Designing a minibinder against TrkA

The starting design was a 64-residue minibinder against TrkA, a Trk system potassium uptake protein from Bacillota. Structures and outcomes here were all computed, and none was measured in a laboratory.

Target sequence: MYIIIIGCGRLGSMLAEDLSDSGHNISIVDREAKNLATLGSGFNGLRIKGIEFDNDILIEAGIKNADYIISATPDDNINITVALIAKRIFQVPRIIARINDPKKKRVYDGLGIETINPTELSVYILKSRIEENPK

Starting design: MSLSEAFKKFSKFINEIDIDEDDFEEDLEEFEEDILSQLPDEKDREQFLEVFGPFFEKIKKVRQ

Predicted starting complex, target first:
């Protein structure tokens, strides 16, 4: 698959490296070169320095041919803005936006954008582990 | 103003909006008009509205 990752922070960089190791074609976008530099030498995808909601940067990252885009920055507002651009302007088939604030997640349901909250996921898993019956 | 700058302003606007204010819909309409007046290219105006329109409709529903 051809996958675009927006944001080269902790989540974005780990995802980019793992998906690249799995043989996917990855482009990762971050406005700061120092964030892109954290990617290991084994990463074989494209590193794109630029503004996340700049259409020319997104086109350079290959958004017109992308199968997936994941907006993974710490900023919920950047994440949803890029996701809306990807959906409405470029018709990317699959879109996932990181949303950290649960109030914002409820607002964006129904805009046709799948959202993921890493904290809620962690809580769900931890609660399941805590409530498991011991053998 | 470039389309990229318009989306930057949109991103900041959604962070600052207070949907509990009585004039919140007027604020959305004023923001839209302000941005469109600063986008000279018709294609840029159309692309901004493609993003802003569905957002505006969704936000109105949440306030209910």
């Amino acid at each position: 698959m051809y996958i675009i990752i927006i944001g080269c922070g902790r989540l974005g960089s780990m995802l980019a490296e793992d998906l690249s190791d799995s043989g996917h074609n990855i482009s990762i976008v971050d406005r700061e070169a120092k964030n892109l530099a954290t990617l290991g030498s084994g990463f074989n995808g494209l590193r794109i320095k630029g503004i996340e909601f700049d259409n020319d940067i997104l086109i350079e990252a290959g958004i017109k041919n992308a199968d997936y885009i994941i907006s993974a920055t710490p900023d919920d507002n950047i994440n949803i803005t890029v996701a809306l651009i990807a959906k409405r302007i470029f018709q990317v088939p699959r879109i996932i936006a990181r949303i950290n604030d649960p109030k914002k997640k409820r607002v964006y349901d129904g805009l046709g954008i799948e959202t993921i909250n890493p904290t809620e996921l962690s809580v769900y898993i931890l609660k399941s582990r805590i409530e498991e019956n011991p053998k | 103003m470039s389309l990229s700058e318009a989306f930057k302003k949109f991103s900041k606007f959604i962070n600052e909006i207070d949907i509990d204010e009585d004039d919140f819909e007027e604020d959305l309409e004023e923001f839209e008009e302000d941005i469109l007046s600063q986008l000279p290219d018709e294609k840029d105006r159309e692309q901004f509205l493609e993003v802003f329109g569905p957002f505006f409709e969704k936000i109105k529903k949440v306030r209910q």

The binder met the target with its first and third helices. On helix 1, F7 lay against the target's F53, I85 and I89, F10 against T81 and L84, and S11, I14 and N15 around N77. On helix 3, Q47 hydrogen-bonded to the target's N55, E50 formed a salt bridge with R88, and V51 covered L84, I85 and I89. Further along, the binder's F55, K58, I59 and V62 faced the target's V107, Y108 and L111. Each new design was made by mutating the best design so far.

1. For the I14V and E50T design, we would expect binding far weaker than the starting design's. Valine shortened the helix 1 side chain that had rested on the target's N77, and threonine removed the charge that had paired with its R88. The binder could not be placed reliably, so neither loss could be singled out.

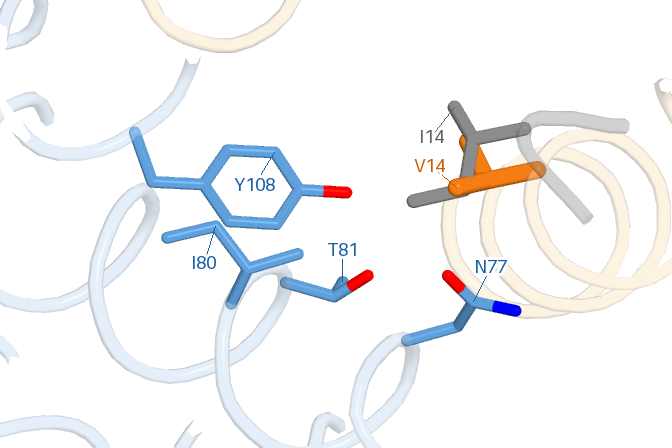
I14V beside the target's N77, I80, T81 and Y108, with the old side chain gray, the new one orange and target residues blue. Each close-up shows one of several predicted models, with close polar atoms joined by dashes; the discussion ignores those that don't recur across predictions.

2. I14T with V62F hurt predicted binding badly. Threonine made position 14 smaller and more polar beside the target's N77, while phenylalanine put a large ring where V62 had met the target's V107. Again no dependable arrangement emerged to explain the result.

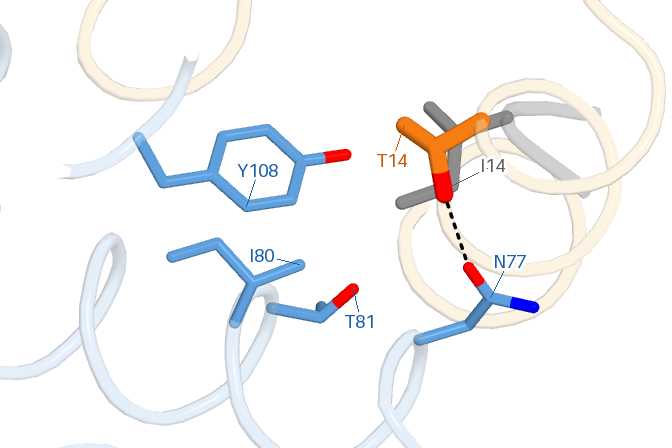
I14T with the target's N77, I80, T81 and Y108.

3. In the modelled complex, the design with F7L, I14T, Q47Y and V62S bound less favorably than the starting design. L7 kept the target's F53 but lost I85 and I89, S62 only grazed V107, and the binder's F10 left T81 and L84. T14 gained hydrogen bonds to the target's N77 and K104, Y47 kept the bond to N55, and the binder's D20 paired with K103. These polar contacts apparently did not repay the lost hydrophobic ones.

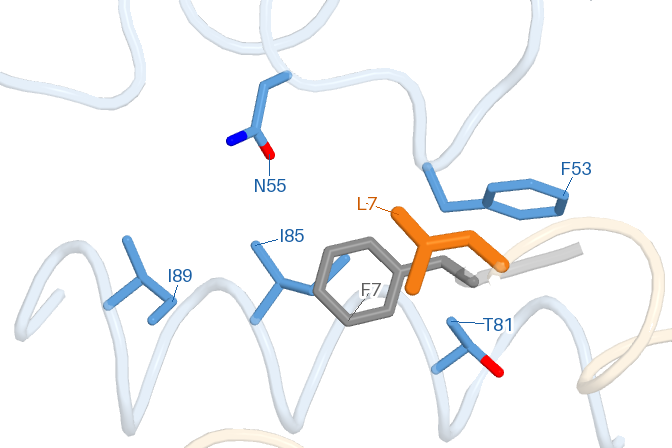
F7L among the target's F53, N55, T81, I85 and I89.

4. The design with L3S, F10I, I14Q and F55I was predicted to bind far worse. It gave up the rings that had met the target's T81 and L84 (F10) and Y108 (F55), and made positions 3 and 14 polar. L3 had hardly reached the target, so the other mutations seemed likelier causes, but the modelled placement was too uncertain to tell.

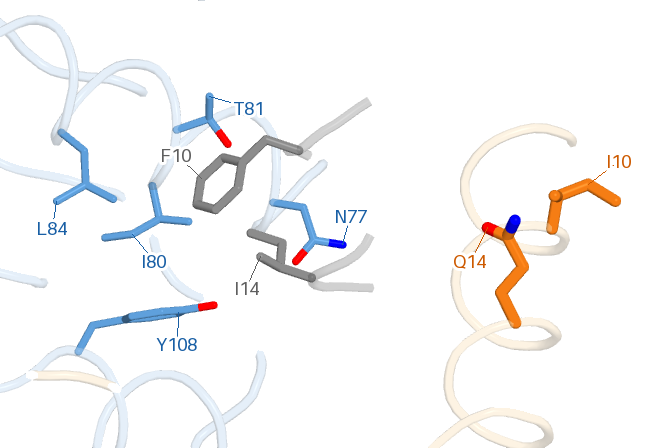
I14Q and F10I, laid onto the earlier design's pose, with the target's N77, I80, T81, L84 and Y108.

5. N15R and K58Q were predicted to strengthen binding greatly. On helix 1, R15 traded a hydrogen bond with the target's N77 for a salt bridge with D75, an acid suited to arginine's long, positive side chain. On helix 3, Q58 kept lysine's contacts with the target's V107 and L111, added G110, and hydrogen-bonded to the backbone of R106. The binder's I14 also gained a backbone hydrogen bond with the target's K104. Either mutation could have supplied the benefit, and both were carried forward.

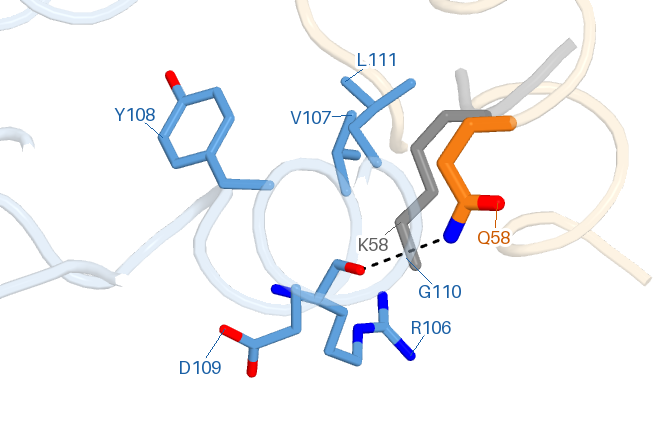
K58Q with the target's R106, V107, Y108, D109, G110 and L111.

6. With F10Y and S11K, computed binding came out far weaker than for the best design so far, design 5. Tyrosine added a hydroxyl to the ring that had lain on the target's T81 and L84, and lysine brought length and charge to the spot by F53 and N77. Burying either polar group could be costly, though no trustworthy structure was available to show this.

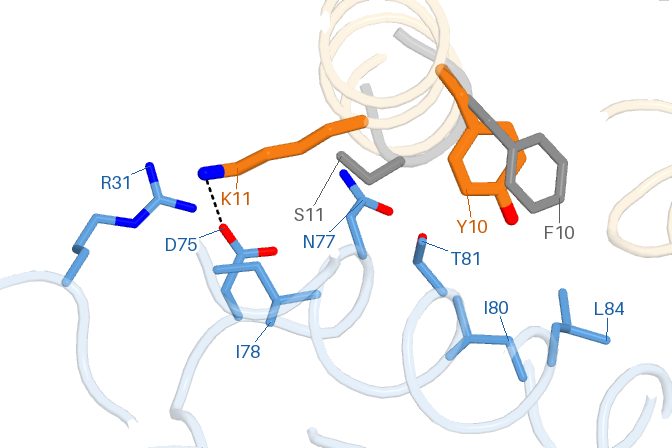
S11K and F10Y near the target's R31, D75, N77, I78, I80, T81 and L84.

7. For F10L with E50F, we would expect much weaker binding than for design 5. L10 had no lasting contact with the target, where phenylalanine had reached T81 and L84. F50 kept a backbone hydrogen bond with the target's R88 but lost both the salt bridge and the close side-chain fit. Each helix thus gave up some of its hold, which plausibly explained the drop.

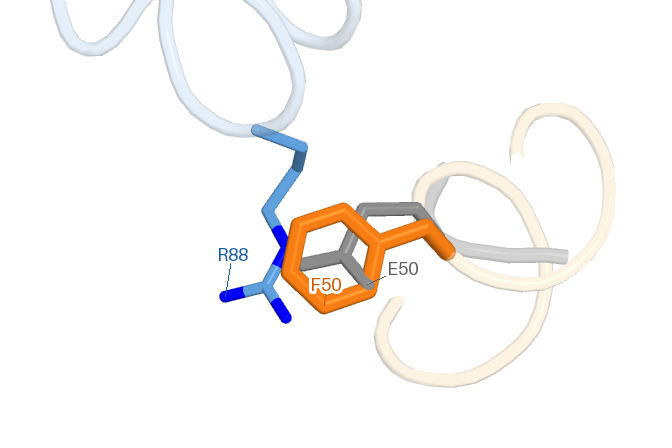
E50F next to the target's R88.

8. F10M with Q47L hurt predicted binding. Methionine only brushed the target's L84 and no longer reached T81, suggesting that a flexible chain was a poor substitute for the broad ring. L47 still touched the target's I89, but leucine's side chain could not hydrogen-bond to N55.

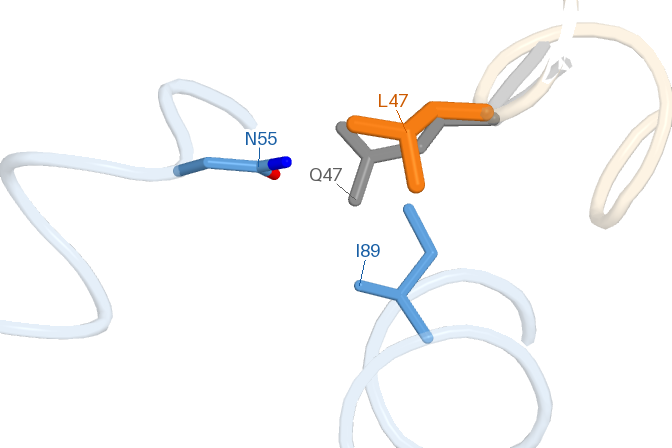
Q47L with the target's N55 and I89.

9. In the modelled complex, the design with K8F, S11Q, I14L and E50Q bound less favorably than design 5. F8 stayed on the target's F53 and removed a positive charge near R31, while Q11 touched the same residues serine had. However, L14 lost the backbone hydrogen bond with the target's K104, neutral Q50 lost the salt bridge with R88, and the binder's Q47 let go of N55. Any relief of charge repulsion seemed to be outweighed.

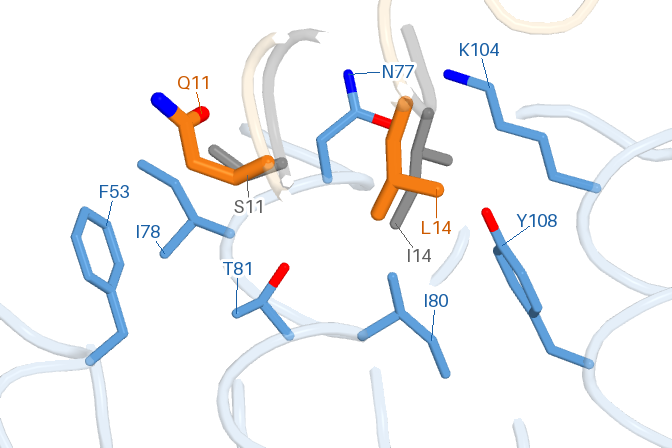
I14L and S11Q with the target's F53, N77, I78, I80, T81, K104 and Y108.

10. The F7Y and R15L design was expected to bind worse than design 5. Y7 kept the target's F53 and I85 but lost I89, perhaps because a hydroxyl suited that nonpolar patch poorly. L15 leaned on the target's N77 and had no charge to offer D75. The result fitted a useful role for that salt bridge without isolating it.

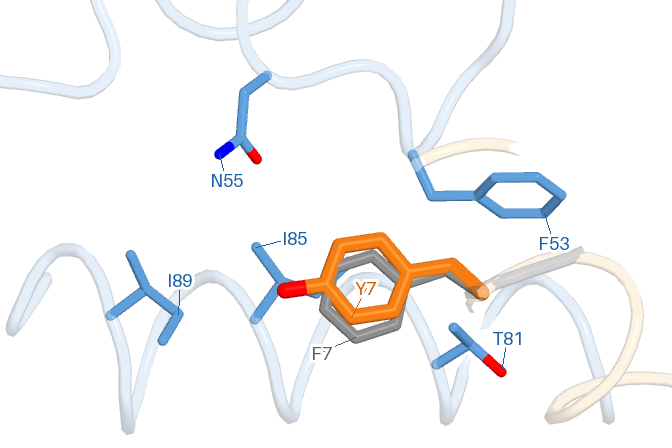
F7Y among the target's F53, N55, T81, I85 and I89.

11. S4V and S11V were predicted to strengthen binding. V4 extended serine's contact with the target's D54 to I51 and F53. V11 kept the target's F53 and N77 and added I78 and T81. Both serines had evidently sat beside nonpolar surface that a compact, branched side chain could cover, although the binder's I14 lost its bond with the target's K104. Both mutations were kept, making this the best design so far.

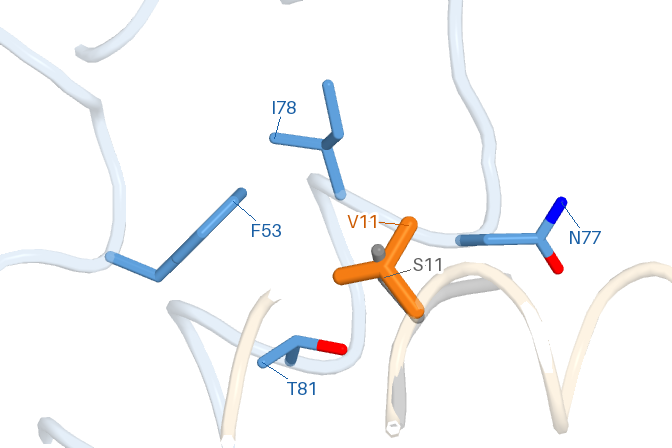
S11V with the target's F53, N77, I78 and T81.

12. With L3I, I14F, R15Y and P54V, computed binding came out far weaker than for design 11. Two large rings now stood side by side on helix 1, replacing the isoleucine at the target's N77 and the arginine paired with D75. The proline that had rested on the target's R88 was also gone, while L3 had been peripheral. With no credible placement of the binder, the cause remained open.

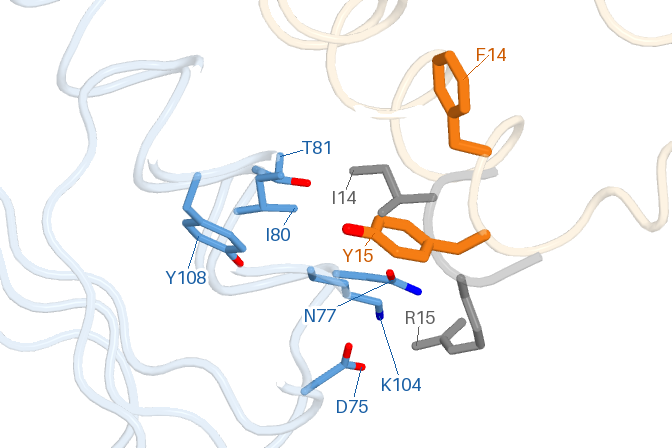
I14F and R15Y near the target's D75, N77, I80, T81, K104 and Y108.

13. For Q47K with G53N, we would expect binding on par with design 11, which was retained. K47 lost the hydrogen bond to the target's N55 but still lay against I89, as the hydrocarbon stem of a lysine can. The binder's position 53 had no consistent target contact before or after. The bond to the target's N55 therefore appeared dispensable here.

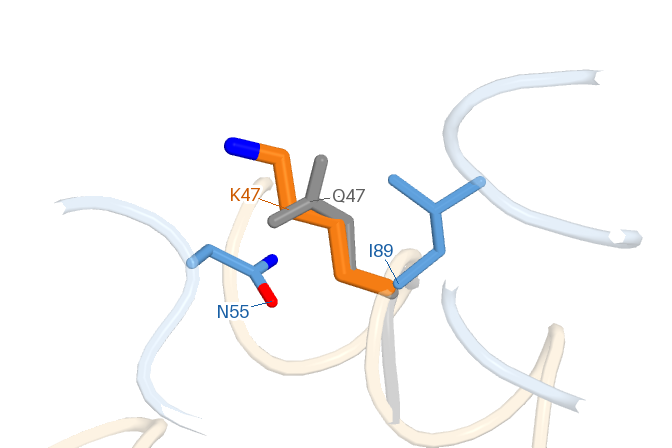
Q47K with the target's N55 and I89.

14. K8T with I14H hurt predicted binding. T8 still touched the target's F53, and H14 reached beyond N77 to I80 and Y108, hydrogen-bonding to the latter. Yet the binder's F7, F10 and F55 lost contact with the target's I89, L84 and V107, respectively. A local gain may have come at the expense of the overall fit.

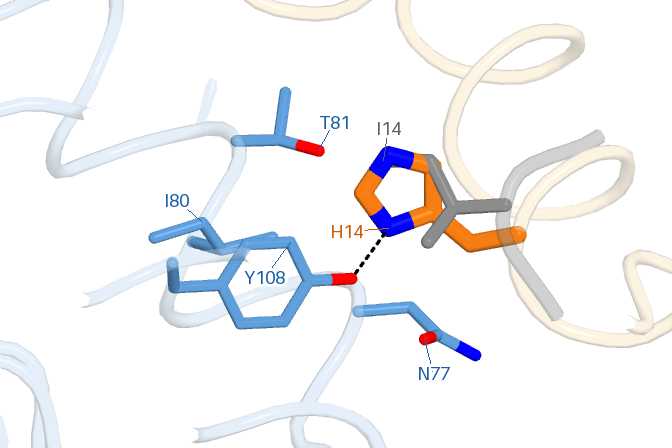
I14H with the target's N77, I80, T81 and Y108.

15. In the modelled complex, the P40K and F55Y design bound about as favorably as design 11, and was not carried forward. Position 40, in a binder loop, stayed clear of the target. Y55 met the target's V107 as phenylalanine had, so the added hydroxyl seemed tolerated. The binder's F10 and V51 lost contact with the target's L84 and I89, respectively, at no evident cost.

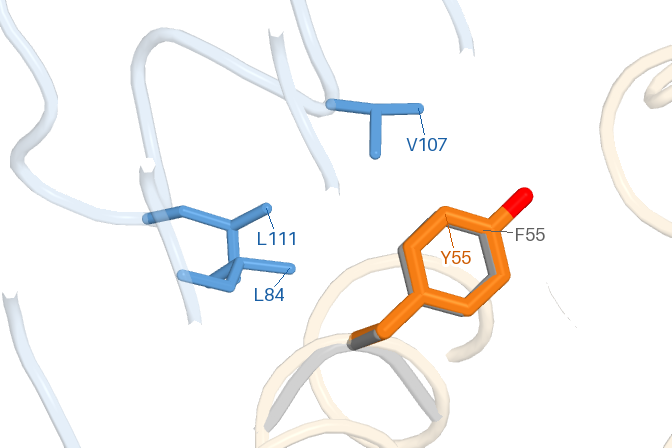
F55Y with the target's L84, V107 and L111.

16. The F7L and I14T design was predicted to bind worse than design 11. As in design 3, L7 held the target's F53 but lost I85 and I89, while T14 gained a hydrogen bond to N77. The repeat suggested that this polar gain could not make up for thinner hydrophobic contact, although the two mutations were not tested separately.

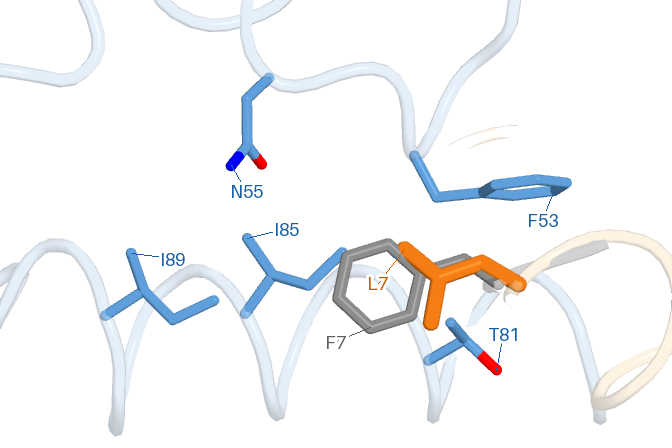
F7L with the target's F53, N55, T81, I85 and I89.

17. K8R, I17F, Q47K and E50L were together predicted to strengthen binding over design 11. L50 gave up the salt bridge with the target's R88 but kept the backbone hydrogen bond and nestled against R88 and I89. K47 again kept the target's I89 and lost N55. R8 stayed on the target's F53 despite the like charge of nearby R31, the binder's F7 gained T81, and F17, in a loop, made no stable target contact. Leucine's nonpolar fit was a plausible contributor, but its share was not isolated. All four mutations were kept.

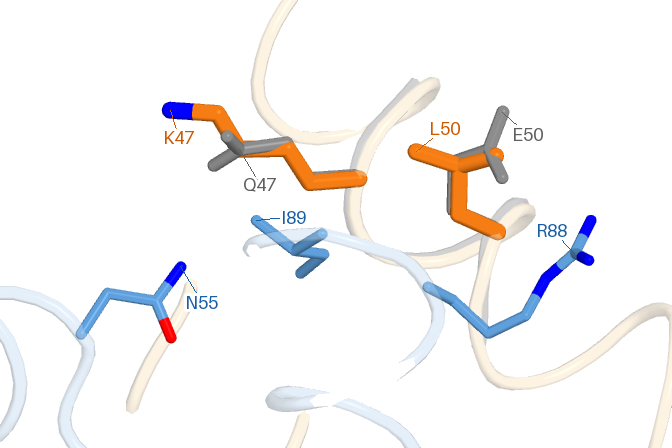
E50L and Q47K with the target's N55, R88 and I89.

Design 17 was the best overall, with a confidently modelled interface and predicted binding far stronger than the starting design's. It carried S4V, K8R, S11V, N15R, I17F, Q47K, E50L and K58Q.

Final design: MSLVEAFRKFVKFIREFDIDEDDFEEDLEEFEEDILSQLPDEKDREKFLLVFGPFFEQIKKVRQ

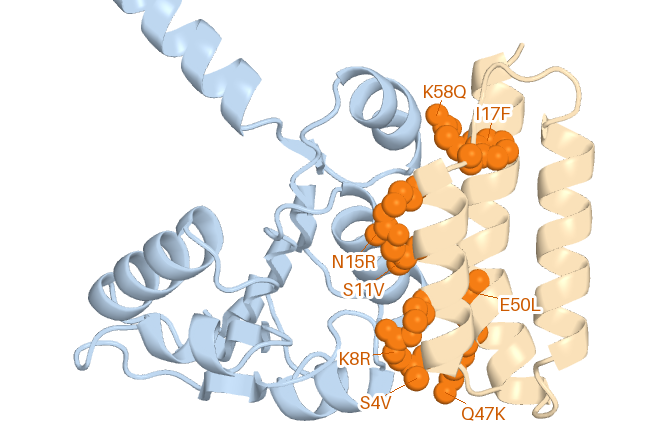
The whole final complex, with the target pale blue, the binder pale orange and side chains that differ from the start as orange spheres.

The predictions favored a binder that covered the target's F53, I78, T81, L84, I85 and I89 with hydrophobic side chains: phenylalanine at binder positions 7 and 10, and valine at 4, 11 and 51. They also favored isoleucine at 14, beside the target's N77. Around this core, the preferred designs had arginine at 15 to pair with the target's D75, and glutamine at 58 to bond with the backbone around R106 and V107.

Helix 3 allowed some choice. Position 47 accepted glutamine or lysine against the target's I89, and position 55 accepted phenylalanine or tyrosine. Position 50 could meet the target's R88 with glutamate or leucine, whereas threonine, phenylalanine and glutamine appeared only in designs predicted to be weaker.

The predictions argued against replacing the binder's F7, F10, I14 or R15, since every design that did so fared worse, though always with other mutations present. They also discouraged long polar side chains at position 11, and new hydrogen bonds gained at the cost of hydrophobic contact.